A methionine at the end of a helix, with charged neighbors on either side, is the most distinctive feature of this site. It offers a flexible, greasy side chain where much of the nearby surface is polar. The target is an Asp23/Gls24 family envelope stress response protein, or possibly one domain of it, and the binder is a nanobody.

Target sequence: MSAKVTNQYGNIEIDNQVIAQVVYRAAMESYGLVGLAYKSKGIVELLKGENATKGVRVEEVEEDAIAIELYVIIQYGTNISTVANNIIDRVKYVVEKMTGVRVTRIDINVQGIRVK

Starting nanobody sequence: QVQLVESGGGSVQAGGSLRLSCVASGDISDIVILGWFRQAPGKEREGVAALFLLVDLPYYADSVKGRFTVSLDNAKNTVYLQMNSLKPEDTALYYCAAVATTRGSGGGYDRTAYWGQGTQVTVSA

Predicted structure:
Amino acid sequence: MSAKVTNQYGNIEIDNQVIAQVVYRAAMESYGLVGLAYKSKGIVELLKGENATKGVRVEEVEEDAIAIELYVIIQYGTNISTVANNIIDRVKYVVEKMTGVRVTRIDINVQGIRVK
Amino acid sequence: QVQLVESGGGSVQAGGSLRLSCVASGDISDIVILGWFRQAPGKEREGVAALFLLVDLPYYADSVKGRFTVSLDNAKNTVYLQMNSLKPEDTALYYCAAVATTRGSGGGYDRTAYWGQGTQVTVSA
């Protein structure tokens, strides 16, 4: 999926990889989030750099609406529900404001708790 | 209601550098993306670099990554494109572009793209 702005002077398209990067950056602004995770064969890996978007899944629900799944590692000693809600609020605001696409659902899938 | 004015284009030999400037004015409070596109004759306009302002995220096309740097001076409402190690294939008309997003009626969002007039960059072998 890509977000598109069209007028008499041309088009600007925001592709899915950029949307995933925006999601990642917005999520990481939330206190208590250690990072995004990827789970393969029962092993959870904390994602870094350009691989961080593997922890973001964007699904087209309707022509102008998406759903987002995030796979996260949360800092020990934080309230998981509060951290998740803050991520949801920030990600929804940033994505809708920057792309103009409605975000109908954000699922936070906690993959682990960092004790360090 | 947003005006974008580019400057800094010109001719340079391959390997040289140029810095483009784009001054944004008008109703700029709703701008969320500010960046640079280019169009060579007979080719489609392509994105070069942008700043995603709400998350302070720079983006670069693969063809310019490592050579070009986009930056913003908030005090002057000016976005810059520093172009180093220029190649003949970088020859193009460079446009400043902005995307503004506002709350539309009916609960959706209205997005508007603004474009500058362009500034020519010519890189000779």

Numbering runs sequentially along each chain, not by an antibody scheme. The methionine is the target's M98. In the starting model, the binder's V32, F52 and L54 all pack against it, while its third loop (CDR3) reaches K97, E96 and the strand-like stretch around N7 to I12. Structures and outcomes alike are computed from modeled complexes, not measured, so whether any of these designs really binds is unknown.

## Trial 1: L57E + A98P

L57 sits in the binder's second loop (CDR2), and A98 in CDR3. Together, L57E + A98P is expected to hurt binding badly, and the parent sequence stays. L57 packs on the target's Q21 and R25, while A98 has no steady contact. The changed complex has no reliable modeled placement, so its new contacts cannot be described. Glutamate's loss of nonpolar character may contribute, but the pair does not separate the two changes.

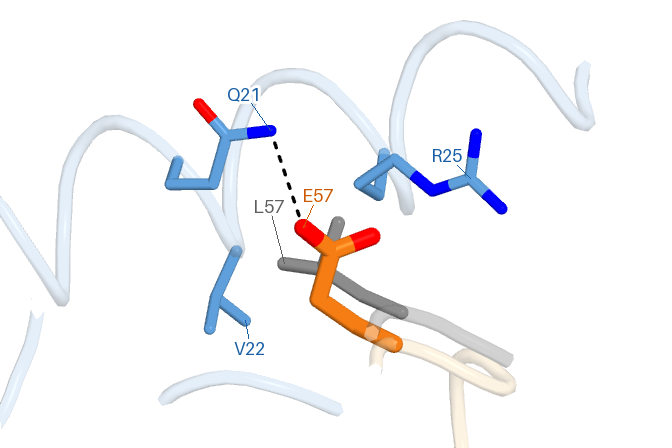
Close-up of L57E with the old side chain in gray, the new one in orange, and target residues Q21, V22 and R25 in blue. Here and below, any dashes link polar atoms that lie close in one sampled model; only those that persist from model to model count as bonds in the text.

## Trial 2: V55I + Y109R

This pair joins a CDR2 change to a CDR3 change. V55I + Y109R is expected to hurt binding severely, so it is not carried forward. I55 still packs on the target's R25, A26 and V94 and adds V22 and M98, but loses V55's backbone H-bond to R25. Y109 packs on E96; R109 finds no steady partner, despite its charge being opposite to that of E96. The lost aromatic packing is a plausible factor, though not an isolated one.

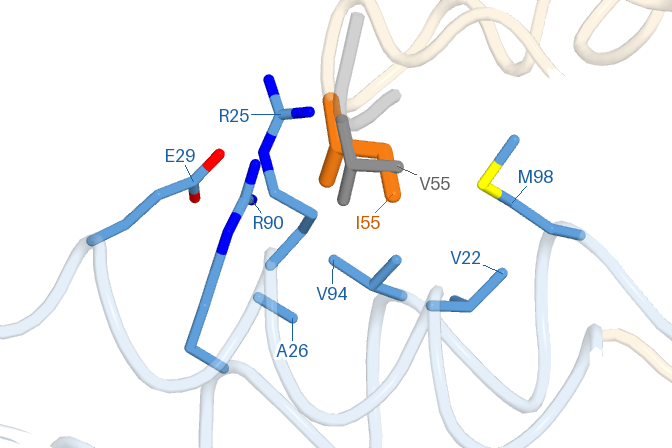
Close-up of V55I beside target residues V22, R25, A26, E29, R90, V94 and M98.

## Trial 3: L57F + T101P

Position 57 changes again, this time alongside T101 in CDR3. L57F + T101P is expected to help, and it becomes the parent sequence. F57 keeps L57's packing on the target's Q21 and R25 and adds V22. T101 gives up both its backbone and side-chain H-bonds to K97, leaving P101 with only a slight touch there. Elsewhere, V55 loses its backbone H-bond to R25, Y109 gains R102, and R111's side chain trades the backbone of T99 for those of E96 and K97. Phenylalanine's larger nonpolar surface may help outweigh the losses.

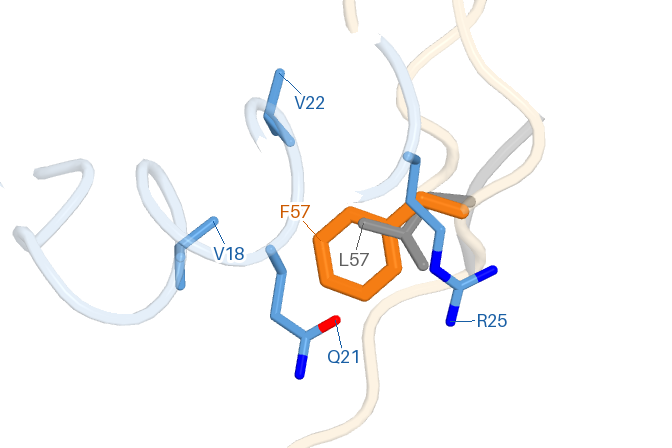
Close-up of L57F beside target residues V18, Q21, V22 and R25.

## Trial 4: F52V + L54R

Both changes fall in CDR2. F52V + L54R is expected to hurt binding badly, and the parent sequence stands. F52 packs on the target's V18, V22 and M98; L54 packs on K97 and M98 and makes a backbone H-bond to R90. The model gives no dependable placement for the altered pair. One likely problem is the introduction of a positive charge near K97 and R90, but the smaller V52 could also matter.

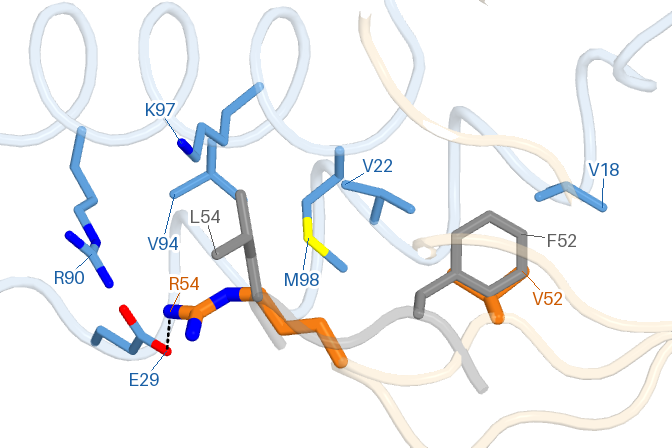
Close-up of L54R and F52V beside target residues V18, V22, E29, R90, V94, K97 and M98.

## Trial 5: F52D + R111Y

Here a CDR2 change meets one in CDR3. F52D + R111Y is expected to hurt binding greatly and is dropped. F52 supplies packing on the target's V18, V22 and M98. R111 packs on V5, K97 and G100, while its side chain H-bonds to the backbone of E96 and K97. Again, no trustworthy pose shows what replaces these contacts. Putting a charged aspartate against a nonpolar patch is a probable liability, though R111Y may share the blame.

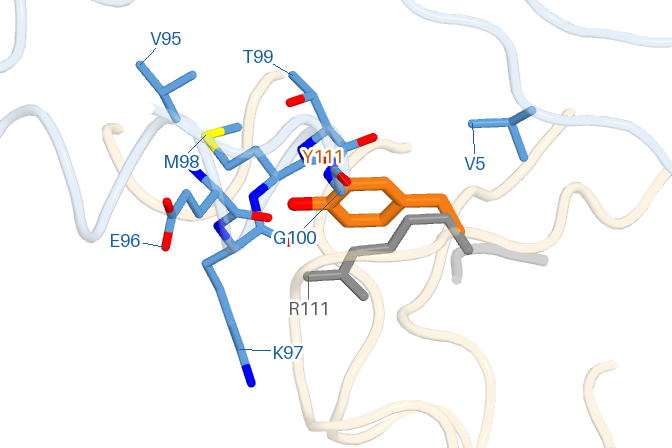
Close-up of R111Y laid onto the earlier design's pose, with target residues V5, V95, E96, K97, M98, T99 and G100.

## Trial 6: Y114T

Y114 lies near the end of CDR3. Y114T is expected to leave binding about the same, so the parent sequence is kept. Y114 only grazes the target's N7, and T114 does likewise. With so little contact to lose, the smaller side chain plausibly changes little.

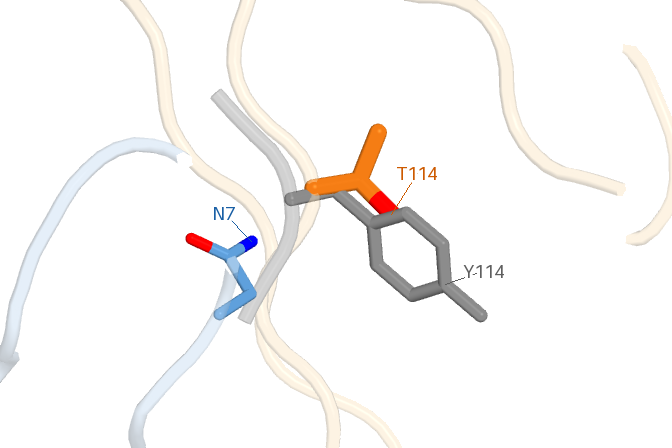
Close-up of Y114T beside target residue N7.

## Trial 7: V99R

V99, also in CDR3, packs on the target's V5. V99R is expected to help, and it joins the parent sequence. R99 instead packs on I12 and M98, and its side chain H-bonds to the backbone of M98. Y109 gains K97 but loses G100 and R102, while D56 loses its backbone H-bond to R25. A likely reason for the gain is that arginine combines a long side chain with a polar end, allowing both packing and H-bonding.

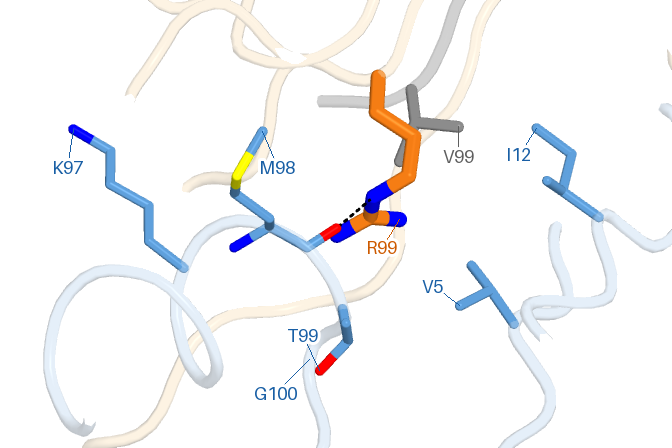
Close-up of V99R beside target residues V5, I12, K97, M98, T99 and G100.

## Trial 8: V32M + Y59W

V32 is in the first loop (CDR1), and Y59 is in CDR2. V32M + Y59W is expected to hurt binding badly; the parent sequence remains. Yet M32 still packs on the target's K97 and M98, and W59 still packs on V18. R99 even gains packing on T99, while L54 loses its backbone H-bond to R90. These contacts do not adequately explain so large a fall, and the trial cannot say which enlarged side chain matters more.

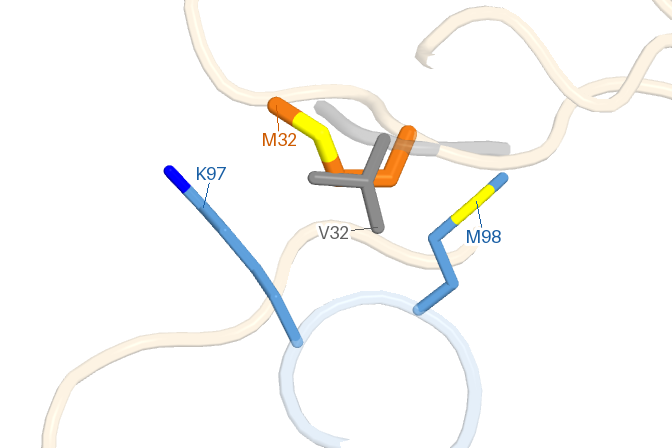
Close-up of V32M beside target residues K97 and M98.

## Trial 9: D56N + A113D

This trial pairs CDR2 with the far end of CDR3. D56N + A113D is expected to help, and both changes are carried forward. N56 makes a backbone H-bond to the target's R25, where D56 makes only slight contact. D113 keeps A113's packing on I12 and adds a side-chain H-bond to its backbone. R99 and R111 also gain side-chain H-bonds, to the backbones of I12 and T99, while F57 loses V22. The added polar contacts may account for the gain, without assigning it to either change.

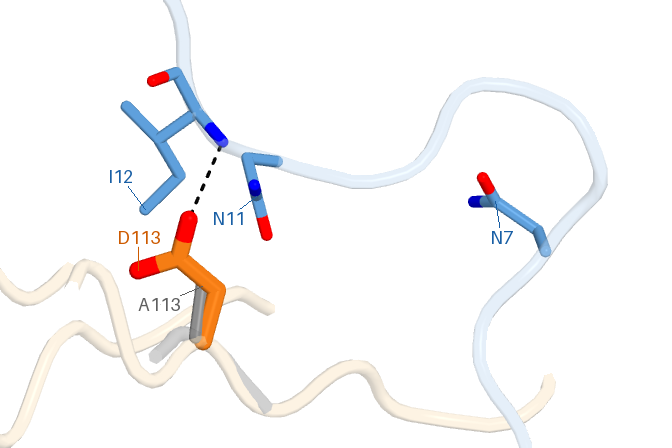
Close-up of A113D beside target residues N7, N11 and I12.

## Trial 10: L54Q + D113N

L54 now packs on the target's V94, K97 and M98. L54Q + D113N is expected to hurt binding severely, so neither change is kept. Q54 retains the backbone H-bond to R90 but packs only on M98. N113 still packs on I12 and gains a backbone H-bond to N7, but loses D113's side-chain H-bond to the backbone of I12. R99 loses both its packing on I12 and its H-bond there, and F52 loses I14. R111 gains V5 and the backbone of K4, and W115 gains Y9. Glutamine's polarity may suit the greasy patch poorly, but D113N is also involved.

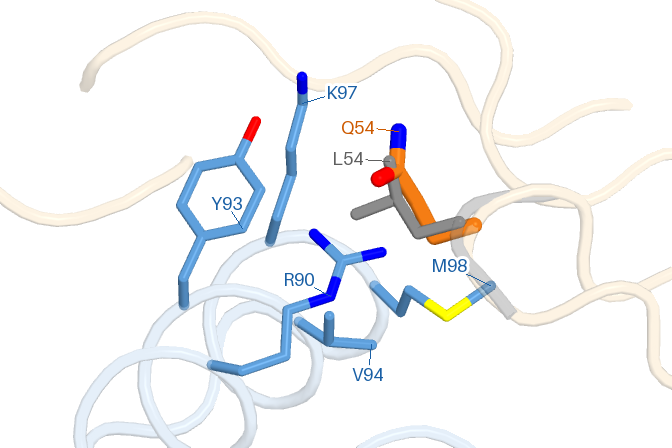
Close-up of L54Q beside target residues R90, Y93, V94, K97 and M98.

## Trial 11: F57Y + Y114E

Both positions have changed before. F57Y + Y114E is expected to make little difference, and the parent sequence is retained. Y57 packs on the target's Q21 and R25 just as F57 does, and position 114 has no steady contact either way. Keeping the aromatic ring probably preserves what matters at position 57.

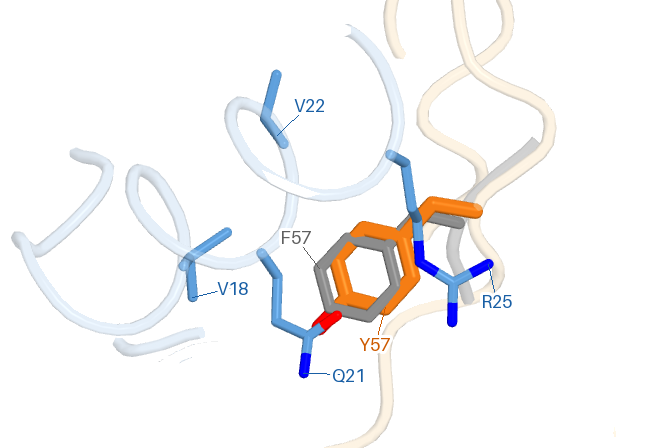
Close-up of F57Y beside target residues V18, Q21, V22 and R25.

## Trial 12: F57M + R99Q

This pair alters CDR2 and CDR3 together. F57M + R99Q is expected to hurt binding badly and goes no further. M57 keeps Q21 and R25 and adds V22 on the target. Q99 still packs on I12 but loses R99's side-chain H-bonds to the backbones of I12 and M98. The binder also shifts: R111 loses its salt bridge with D64 while gaining V5 and T99, V55 loses V94, and D113 loses its H-bond to I12. Q99's shorter, uncharged side chain is a plausible weakness, but F57M is not cleared.

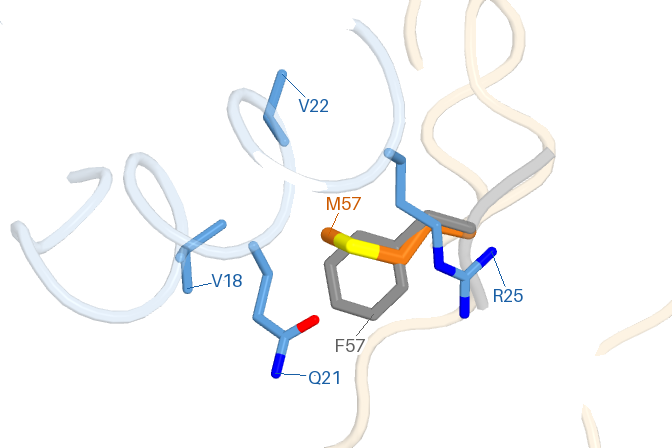
Close-up of F57M beside target residues V18, Q21, V22 and R25.

## Trial 13: F52W + D113M

F52 packs on the target's I14, V18, V22 and M98. F52W + D113M is expected to hurt binding, and the parent sequence stays. W52 keeps all four contacts and adds T99. M113 keeps I12 but loses D113's side-chain H-bond to its backbone. L54 loses both R90 and V94, and V55 loses V94, while R99 gains M98 and an H-bond to the backbone of K97. The larger W52 may disturb its neighbors, though losing D113's polar group is an equally open explanation.

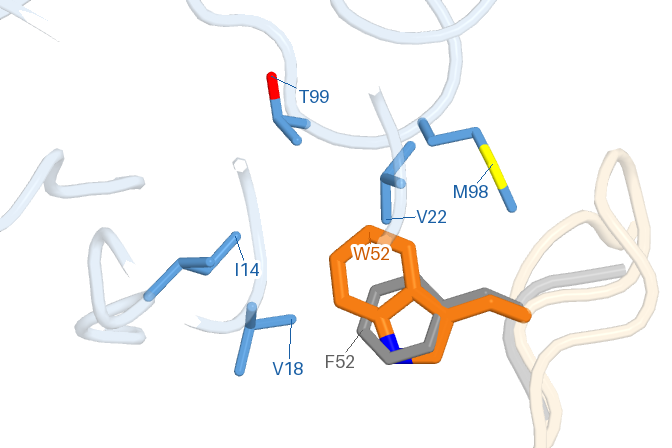
Close-up of F52W beside target residues I14, V18, V22, M98 and T99.

## Trial 14: A97Y + A98G

These neighbors in CDR3 both lightly touch the target's I12. A97Y + A98G is expected to hurt binding, so the parent sequence is unchanged. Y97 packs more fully on I12, while G98 has no steady contact. Meanwhile R99 and D113 lose their packing on I12, and F52 loses I14. Bulky Y97 may crowd out existing contacts, but A98G could contribute.

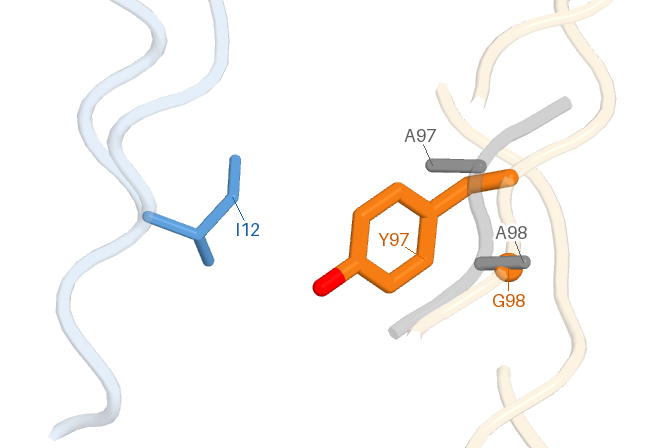
Close-up of A97Y and A98G beside target residue I12.

## Trial 15: L54P

L54 changes alone here. L54P is expected to hurt binding, and it is set aside. P54 keeps the backbone H-bond to the target's R90 and packing on M98, but loses V94 and K97. The binder's I33 also loses M98. Proline's smaller nonpolar side chain probably fills this patch less well.

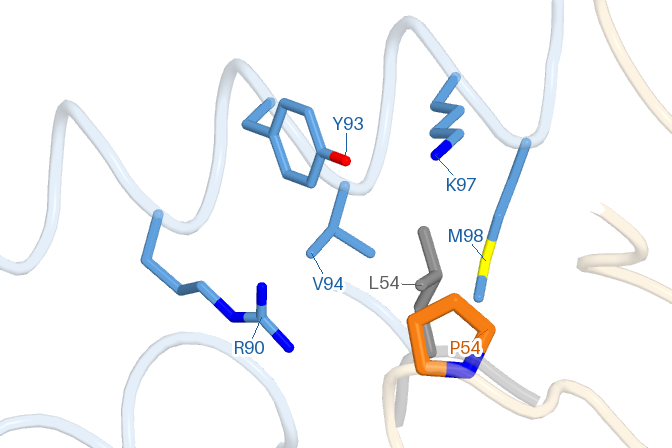
Close-up of L54P beside target residues R90, Y93, V94, K97 and M98.

## Trial 16: A97P + Y109P

Two CDR3 residues become proline. A97P + Y109P is expected to hurt binding, leaving the parent sequence in place. P97 gains packing on the target's I12. P109 trades Y109's contacts with E96 and K97 for D64 and G100. V32 loses K97, R111 loses its salt bridge with D64, and W115 loses I12. Loss of the aromatic side chain at 109 may matter, but A97P prevents a clean assignment.

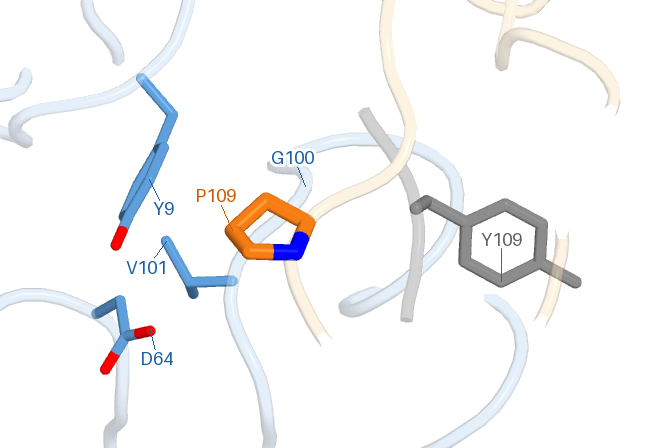
Close-up of Y109P, with the old binder laid onto the new pose, beside target residues Y9, D64, G100 and V101.

## The overall best

The best design is the parent sequence from trial 9, carrying D56N, L57F, V99R, T101P and A113D. It is expected to help greatly relative to the start.

Final nanobody sequence: QVQLVESGGGSVQAGGSLRLSCVASGDISDIVILGWFRQAPGKEREGVAALFLLVNFPYYADSVKGRFTVSLDNAKNTVYLQMNSLKPEDTALYYCAARAPTRGSGGGYDRTDYWGQGTQVTVSA

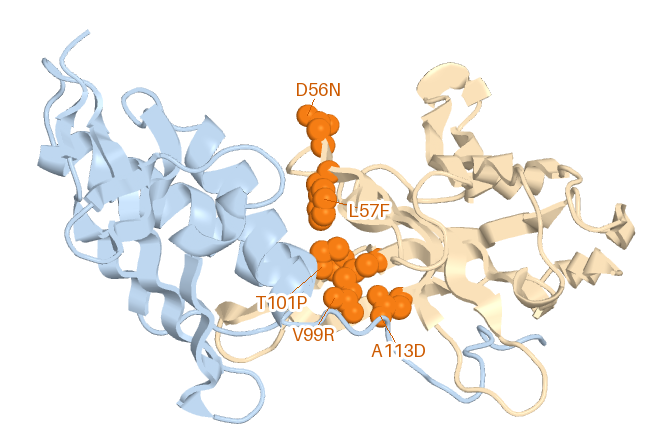
The whole final complex, with the target in pale blue, the binder in pale orange, and side chains that differ from the start shown as orange spheres.

## What this target wants from a binder

The predictions favor a nonpolar CDR2 center around M98. Leucine at 54 has the clearest support, since L54P hurts on its own; the arginine and glutamine versions also fare badly, but in pairs. Phenylalanine at 52 fits V18, V22 and M98, and every pair replacing it is disfavored. At 57, an aromatic side chain over Q21 and R25 looks suitable, with phenylalanine and tyrosine similarly ranked.

In CDR3, arginine at 99 is favored over valine by a single change, joining packing on I12 to H-bonds with the target's backbone. Aspartate at 113 is promising for its polar contact with I12, while tyrosine at 109 and arginine at 111 look worth keeping; none of these three is tested alone. Position 114 appears tolerant. The predictions advise against putting charge into the M98 patch or trading away CDR3's polar contacts, and they urge caution with larger side chains at 32, 59 and 97, where paired changes leave the cause unsettled.